Q: What is the target?

A: A PepSY domain-containing protein from Crenothrix polyspora, possibly just one domain of it.

Q: These are the sequences.

Target: MRHYILKLSFLVLTVCSISAYAEVLSKEAIPEKIMQHINKKHPKAIDISAETTKHFGQDVTEVHLKENGVSAIEIYRSNGNYHVSGINIAADDLMFATSRENLKKVFPEYAIKEAFLIVNPNGVGEEFDVILEAAGKQWDVSIDKAGNVEKKELN

Starting binder, an 88-residue minibinder: MTYYDNMSPEEKRRAKIAMLALELQQPNLPPEKKEEIFEEIVELFEVVKKKAEEENNEELKDAVESQREGLEGIARKYGLTGYLPRLQ

Predicted starting complex, target first:
């Protein structure tokens, strides 16, 4: 589990001169089974990118996309089977009081730009993944089920 | 606008269940708060399950069964087994 903040940070921190090579799978490298599922579920997806990484100790392909101006995350096992999704949600609908308290301890003032509920195969939430602005910067933040907040500056 | 805003009512309820289940598992919640959250989960689940059966929606039925298994695990882990009959 120590890598999911690093996963998001690598995707967001992609540097033009190096990042496309180091952090993004080419579209040709995305297995056909995965792309068939993406095209069916997200027929108007753009900005599709993917990376291989670990999720709870398992090798996964994490796909990021935008559809109708909204970001989405779909995560697949190494055999191409669907694993979990990131449900893009409104900040007001996402932030339970406990999560807000923990986030406020790290960022006394913040503005959430995007938020995702990461949901395991059993339909139970695992964490919140959040893109926010604070202290004049953008941050990639996760809040796990233990209430731990991990942050990484974007840019 | 979010994917949540474009979800069906049943998809929204299942997403809410997923979020409440995450909140319930956070440390230092009092037992009475865990029970309060789980009661809300079960109420939402009963609505979604009923809707899936009424519409004979096989995709929703499969999603409901998967979520039922996850919720049963949570009920056993946190001593909320009195709710198990309502999850069946």
């Amino acid at each position: 589990m120590r890598h999911y903040i690093l996963k998001l940070s690598f995707l967001v921190l992609t540097v033009c001169s190096i990042s496309a090579y180091a952090e993004v799978l080419s579209k040709e490298a995305i297995p056909e089974k995965i792309m068939q599922h993406i095209n069916k579920k997200h027929p108007k997806a753009i900005d599709i990118s993917a990376e291989t990484t670990k999720h709870f100790g398992q090798d996964v392909t994490e796909v990021h996309l935008k559809e109708n101006g909204v970001s989405a995350i779909e995560i697949y096992r190494s055999n191409g089977n669907y694993h979990v999704s990131g449900i893009n949600i409104a900040a007001d609908d996402l932030m339970f009081a406990t999560s807000r308290e923990n986030l406020k301890k790290v960022f006394p003032e913040y503005a959430i730009k995007e938020a995702f509920l990461i949901v395991n195969p059993n339909g139970v939430g695992e964490e919140f993944d959040v893109i926010l602005e604070a202290a004049g910067k953008q941050w990639d933040v996760s809040i796990d089920k233990a209430g731990n907040v991990e942050k990484k500056e974007l840019n | 606008m979010t994917y949540y805003d474009n979800m069906s009512p049943e998809e929204k309820r299942r997403a809410k269940i997923a979020m409440l289940a995450l909140e319930l598992q956070q440390p230092n919640l009092p037992p009475e708060k865990k029970e309060e959250i789980f009661e809300e989960i079960v109420e939402l689940f009963e609505v979604v399950k009923k809707k899936a059966e009424e519409e004979n929606n096989e995709e929703l039925k499969d999603a409901v069964e998967s979520q039922r298994e996850g919720l049963e695990g949570i009920a056993r882990k946190y001593g909320l087994t009195g709710y198990l009959p309502r999850l069946q």

Where is the site?

A: It spans target strands around L117 and F128, a helix around T98, and loops including I87–I89, L94–F96, N122–G125 and K145–A146. Every structure and binding effect here is computed, and nothing is measured.

Q: What does A18L+E23F do? In the binder's first helix, A18 meets target V119 and V124 and makes a backbone hydrogen bond with G125; E23 touches target F96.

A: The variant ranks far lower than the start, with no reliable pose. Leucine may be too bulky where the backbones meet, though E23F could contribute.

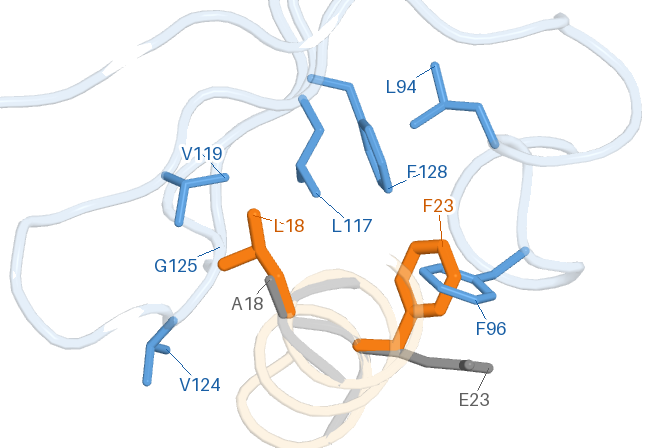
A18L+E23F overlaid on the earlier pose near target F96, V119 and G125, with old side chains gray, new ones orange and target residues blue. The close-ups each come from a single predicted structure, whose polar contacts are dashed; the discussion ignores those that don't recur across predictions.

Q: And A18I+L29K? Binder loop residue L29 has no steady contact.

A: This is a much poorer predicted binder, again without a dependable pose. Crowding at 18 is a plausible shared cause.

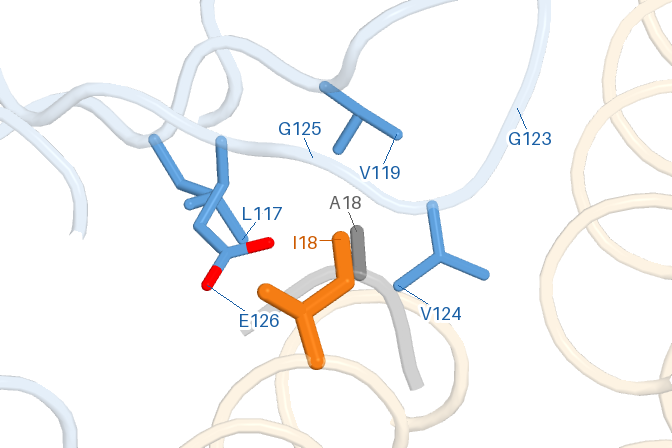
A18I near target V119, V124 and G125.

Q: E23L+P27V replaces the binder's contacts with target F96 and A146, respectively. What follows?

A: The rank is essentially unchanged, so the start stays. Both new residues keep those contacts, suggesting that other nonpolar side chains can serve here.

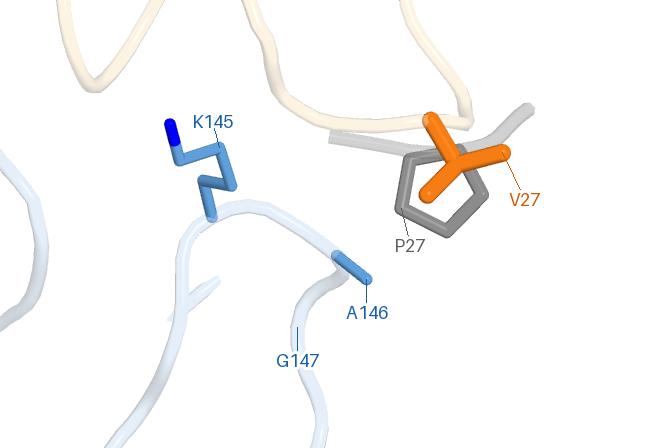
P27V beside target K145, A146 and G147.

Q: What about A15V+S66N? First-helix A15 grazes target I87 and L117; third-helix S66 hydrogen-bonds to the target's P121 backbone.

A: It ranks higher and becomes the working design. V15 also brushes target I89, while N66 loses the bond and only skims P121 and N122. Valine may fill the hydrophobic patch better, but neither mutation is tested alone.

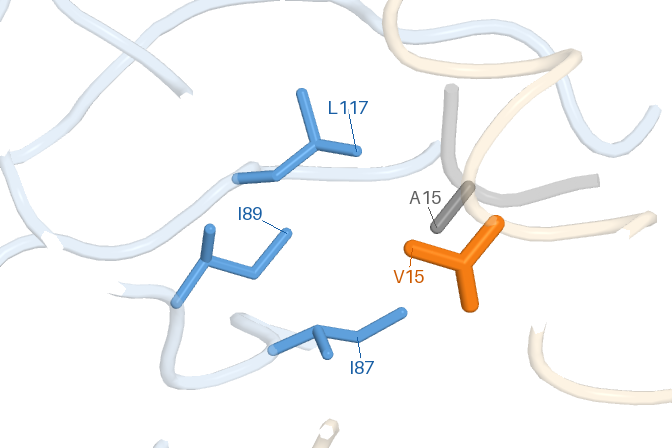
A15V near target I87, I89 and L117.

Q: In the binder's opening loop, Y3 touches target V70, while Y4 rests on I89 and bonds backbone to backbone with N88. How does Y3Q+Y4L fare?

A: It ties with the working design and is not kept. Q3 touches target V70, I87 and N88 and hydrogen-bonds to N88's backbone. L4 keeps I89 but loses its bond, so gain and loss may cancel.

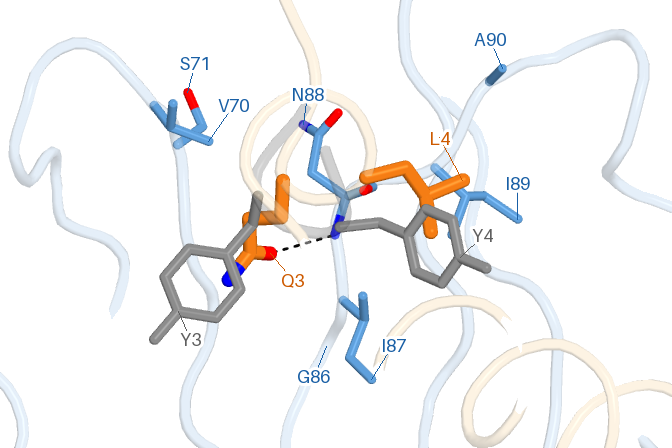
Y3Q+Y4L alongside target V70, I87, N88 and I89.

Q: And Y3Q+G70S? The binder's third-helix G70 lightly touches target N122 and V124.

A: Superior by the score, this becomes the working design. Q3 hydrogen-bonds to the target's N88 backbone, with Y4 retained, while S70's contacts stay faint. Firmer anchoring of the loop is a likely reason, although serine may also steady the helix.

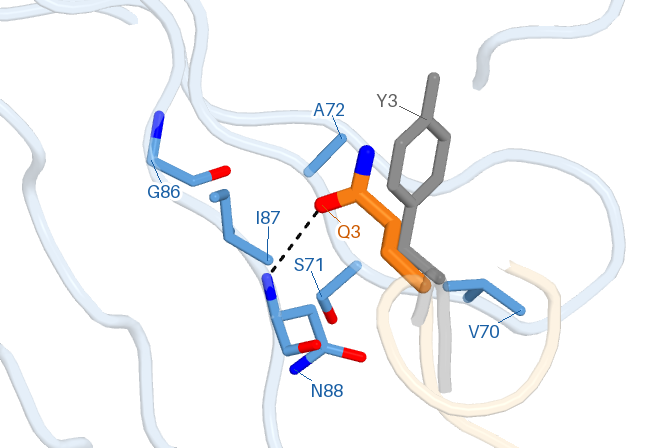
Y3Q near target V70, I87 and N88.

Q: A18E+E23F alters the binder residues facing target G125 and F96. What happens?

A: It ranks far lower, and no trustworthy pose emerges. Glutamate would bring bulk and charge to a snug, largely nonpolar spot, though E23F again clouds the cause.

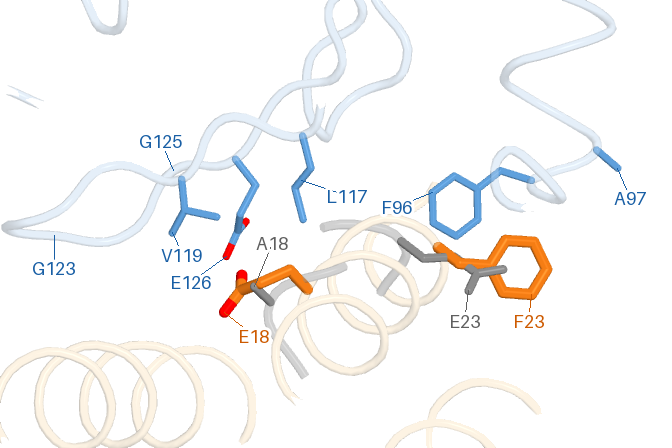
A18E+E23F near target F96, V119 and G125.

Q: What of E46Q+N66S? Second-helix E46 has no steady contact, and N66 skims target N122.

A: This better predicted binder becomes the working design. Q46 makes no steady contact either, and the restored S66 still only skims N122. Elsewhere, binder Y4, K16 and M19 gain target D93, M95 and I89, respectively, while L22 and Q26 leave F96. The mutated residues' own contacts do not explain the gain.

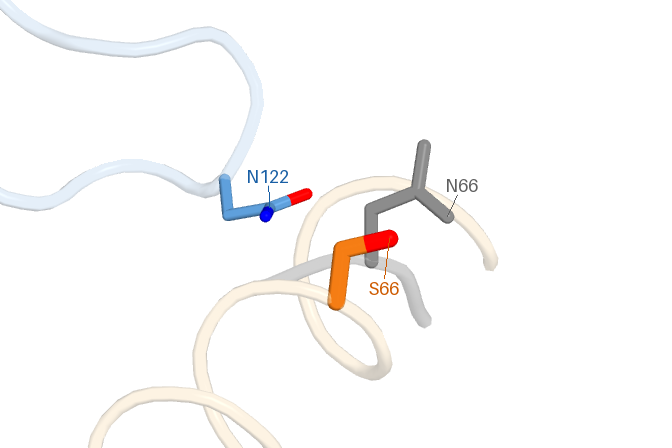
N66S beside target N122.

Q: How about A18T+E40L? A18 still lies against target V119, V124 and G125; second-helix E40 grazes target M95.

A: By the score it is far inferior. T18 touches target L117 instead and loses the G125 bond, and L40 has no steady contact. Even a small branched side chain may push the backbones apart.

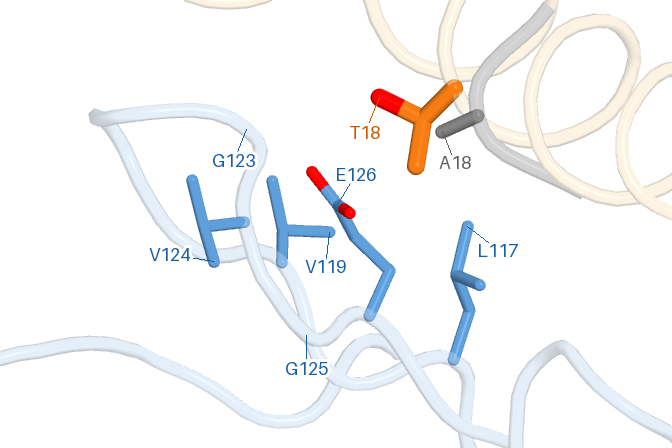
A18T near target L117, V119 and G125.

Q: And Y4F+L22S? Y4 contacts target N88, I89 and D93; first-helix L22 nestles against target G125 through F128 and K145.

A: The variant ranks much lower and has no reliable pose. Serine probably leaves leucine's space unfilled, though losing tyrosine's hydroxyl may also matter.

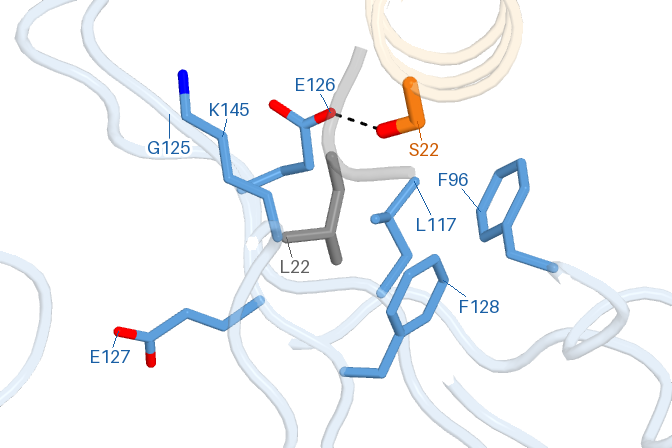
L22S near target E126, F128 and K145.

Q: V15I+L22T changes that same leucine and the valine resting on target I87. The result?

A: A far poorer predicted binder, whose placement is uncertain. Threonine is shorter and more polar than leucine, which may be the trouble; I15's share is unknown.

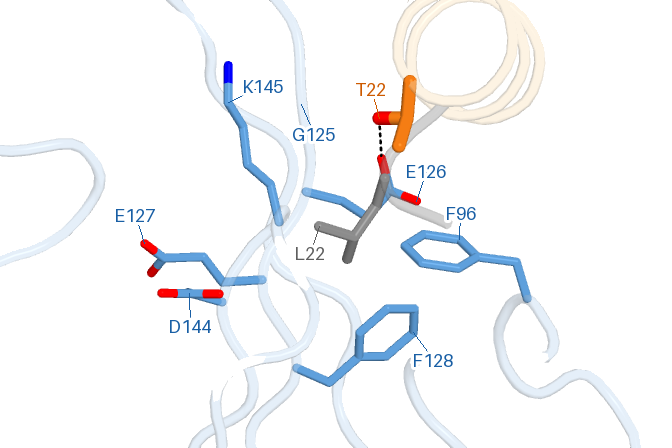
L22T near target G125, F128 and K145.

Q: What does M7S+L29F do? In binder loops, M7 lies on target I87 and L29 now grazes T98.

A: It ranks far lower. S7 loses its contact, F29 still only grazes T98, and binder Q3 loses one bond to target N88. Methionine's nonpolar reach may help hold the opening loop down.

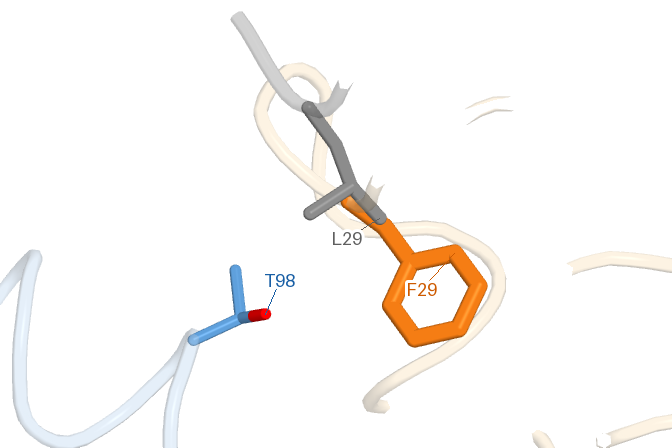
L29F beside target T98.

Q: And Q3T+Y4L, where both original residues bond to target N88 and Y4 also covers I89 and D93?

A: This is far inferior by the score. T3 keeps the bonds, but L4 only brushes N88 and I89. That loosening may be responsible, although Y4L was tolerated earlier alongside Q3.

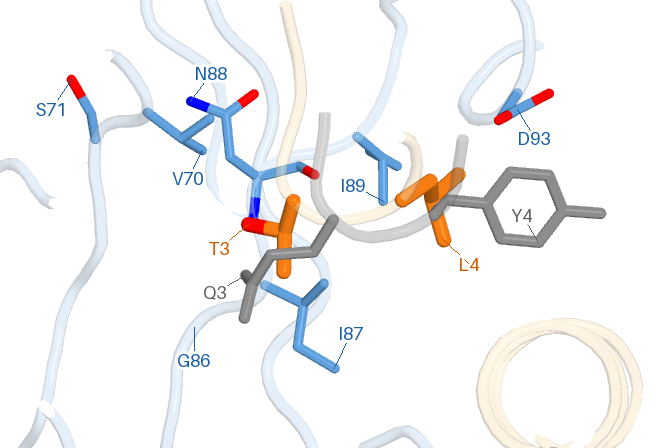
Q3T+Y4L along target I87, N88, I89 and D93.

Q: L22V+E40Y changes the leucine on target G125–F128 and K145, and the glutamate grazing M95. How does it rank?

A: Much lower. V22 retains G125, F128 and K145 but misses E126 and E127; Y40 has no steady contact. Being nonpolar seems insufficient without leucine's length.

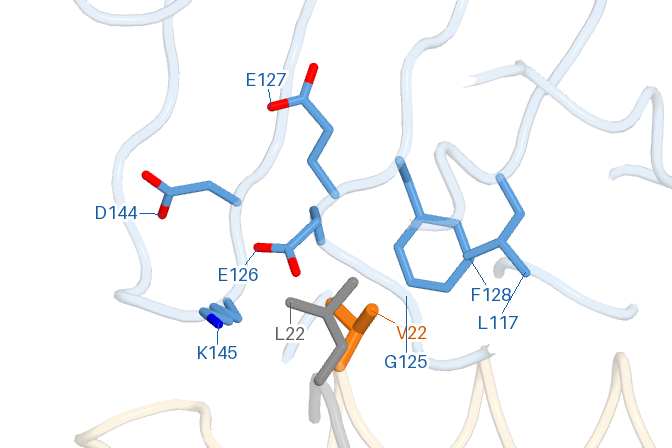
L22V near target E126, E127 and F128.

Q: What do the binder residues in E23M+Q26D touch beforehand, and what changes?

A: By now E23 lies against target M95, F96 and F128 and hydrogen-bonds to the A97–S99 backbone and the T98 and S99 side chains. Loop residue Q26 bonds to target N102 and the D144 and K145 backbone. The variant is a poorer predicted binder. M23 keeps only F96, while D26 touches F96 and bonds to T98. Methionine cannot replace that polar network, and aspartate probably lacks glutamine's reach. E23L was tolerated earlier, when E23 showed no such network.

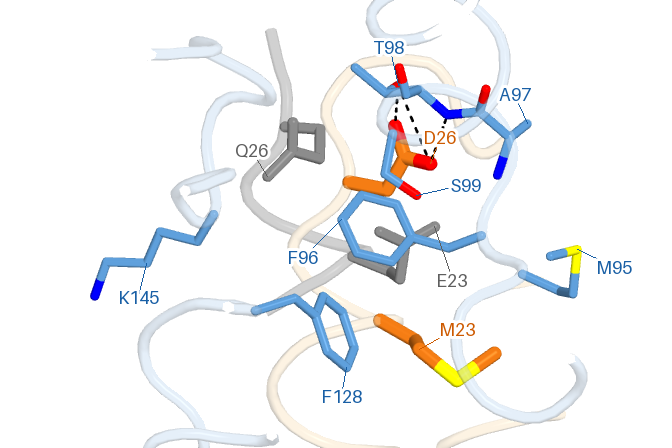
E23M+Q26D near target F96, T98, S99 and K145.

Q: And A18S+Q67A? A18 bonds to the target's G125 backbone, and third-helix Q67 to that of G123.

A: It ranks far lower. S18 touches V124 and bonds to G123 instead of G125, while A67 merely skims target N122. Losing either original bond could explain this.

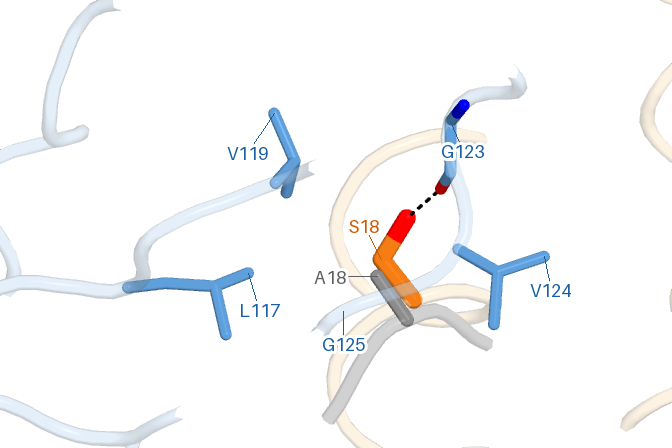
A18S near target G123, V124 and G125.

Q: What about Q3E+L22G, affecting the bonds to target N88 and the packing around F128?

A: The score makes it far inferior. E3 preserves the N88 bonds, whereas G22 only brushes target F96 and V124–E126. The gap left by leucine is the likelier cause.

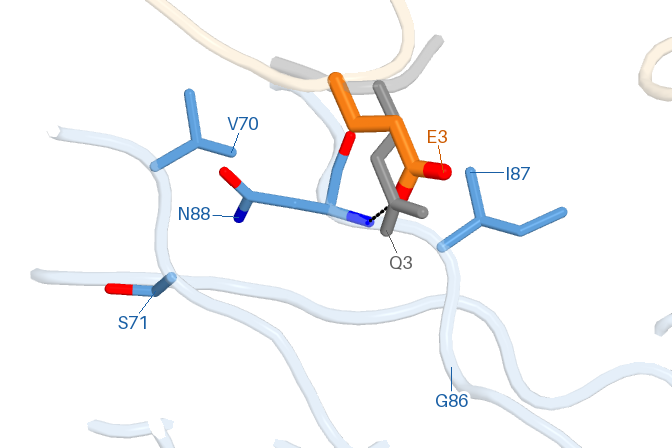
Q3E near target I87 and N88.

Q: And D5P+S70N? Binder loop residue D5 sits near the like-charged target D93; S70 skims target N122 and V124.

A: It is a much poorer predicted binder. P5 meets target V70 and N70 rests on V124, while binder T2 loses target N88, I89 and A90. Proline may redirect the loop, outweighing any relief from charge repulsion.

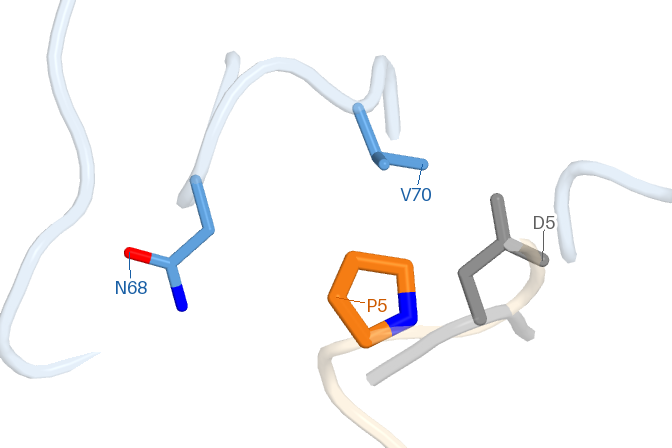
D5P near target N68 and V70, with the old binder overlaid on the new pose.

Q: Which design is best overall?

A: The one from E46Q+N66S, which differs from the start by Y3Q+A15V+E46Q+G70S. It ranks far higher than the start, with a confidently predicted interface.

Its sequence: MTQYDNMSPEEKRRVKIAMLALELQQPNLPPEKKEEIFEEIVELFQVVKKKAEEENNEELKDAVESQRESLEGIARKYGLTGYLPRLQ

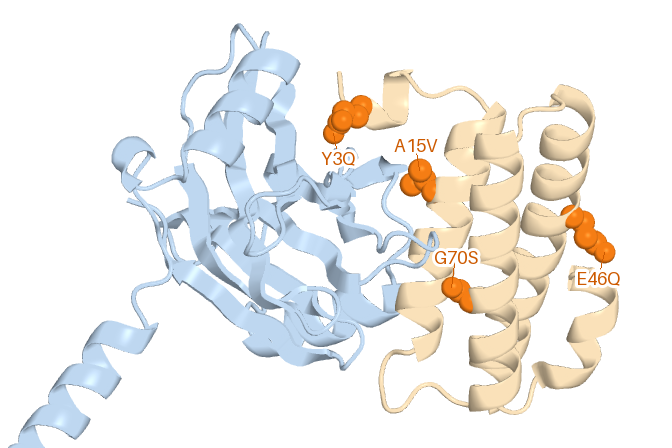
The final complex, with the target pale blue, the binder pale orange and side chains differing from the start as orange spheres.

Q: What does this target want from a binder?

A: Mutations come in pairs, so individual roles are inferred. The predictions favor a tiny alanine at binder position 18, close to the target's G125 backbone, and a full leucine at 22 against G125–F128 and K145. They favor nonpolar M7, V15 and M19 on the patch around target I87, I89 and L117, and an opening loop with Q3 and Y4 bonded to target N88. Long polar side chains suit the edges: E23 at target A97–S99, Q26 at N102 and K145, and Q67 at G123. They disfavor anything larger than alanine at 18, shorter residues at 22, stripping those polar bonds and, more tentatively, serine at 7 or proline at 5.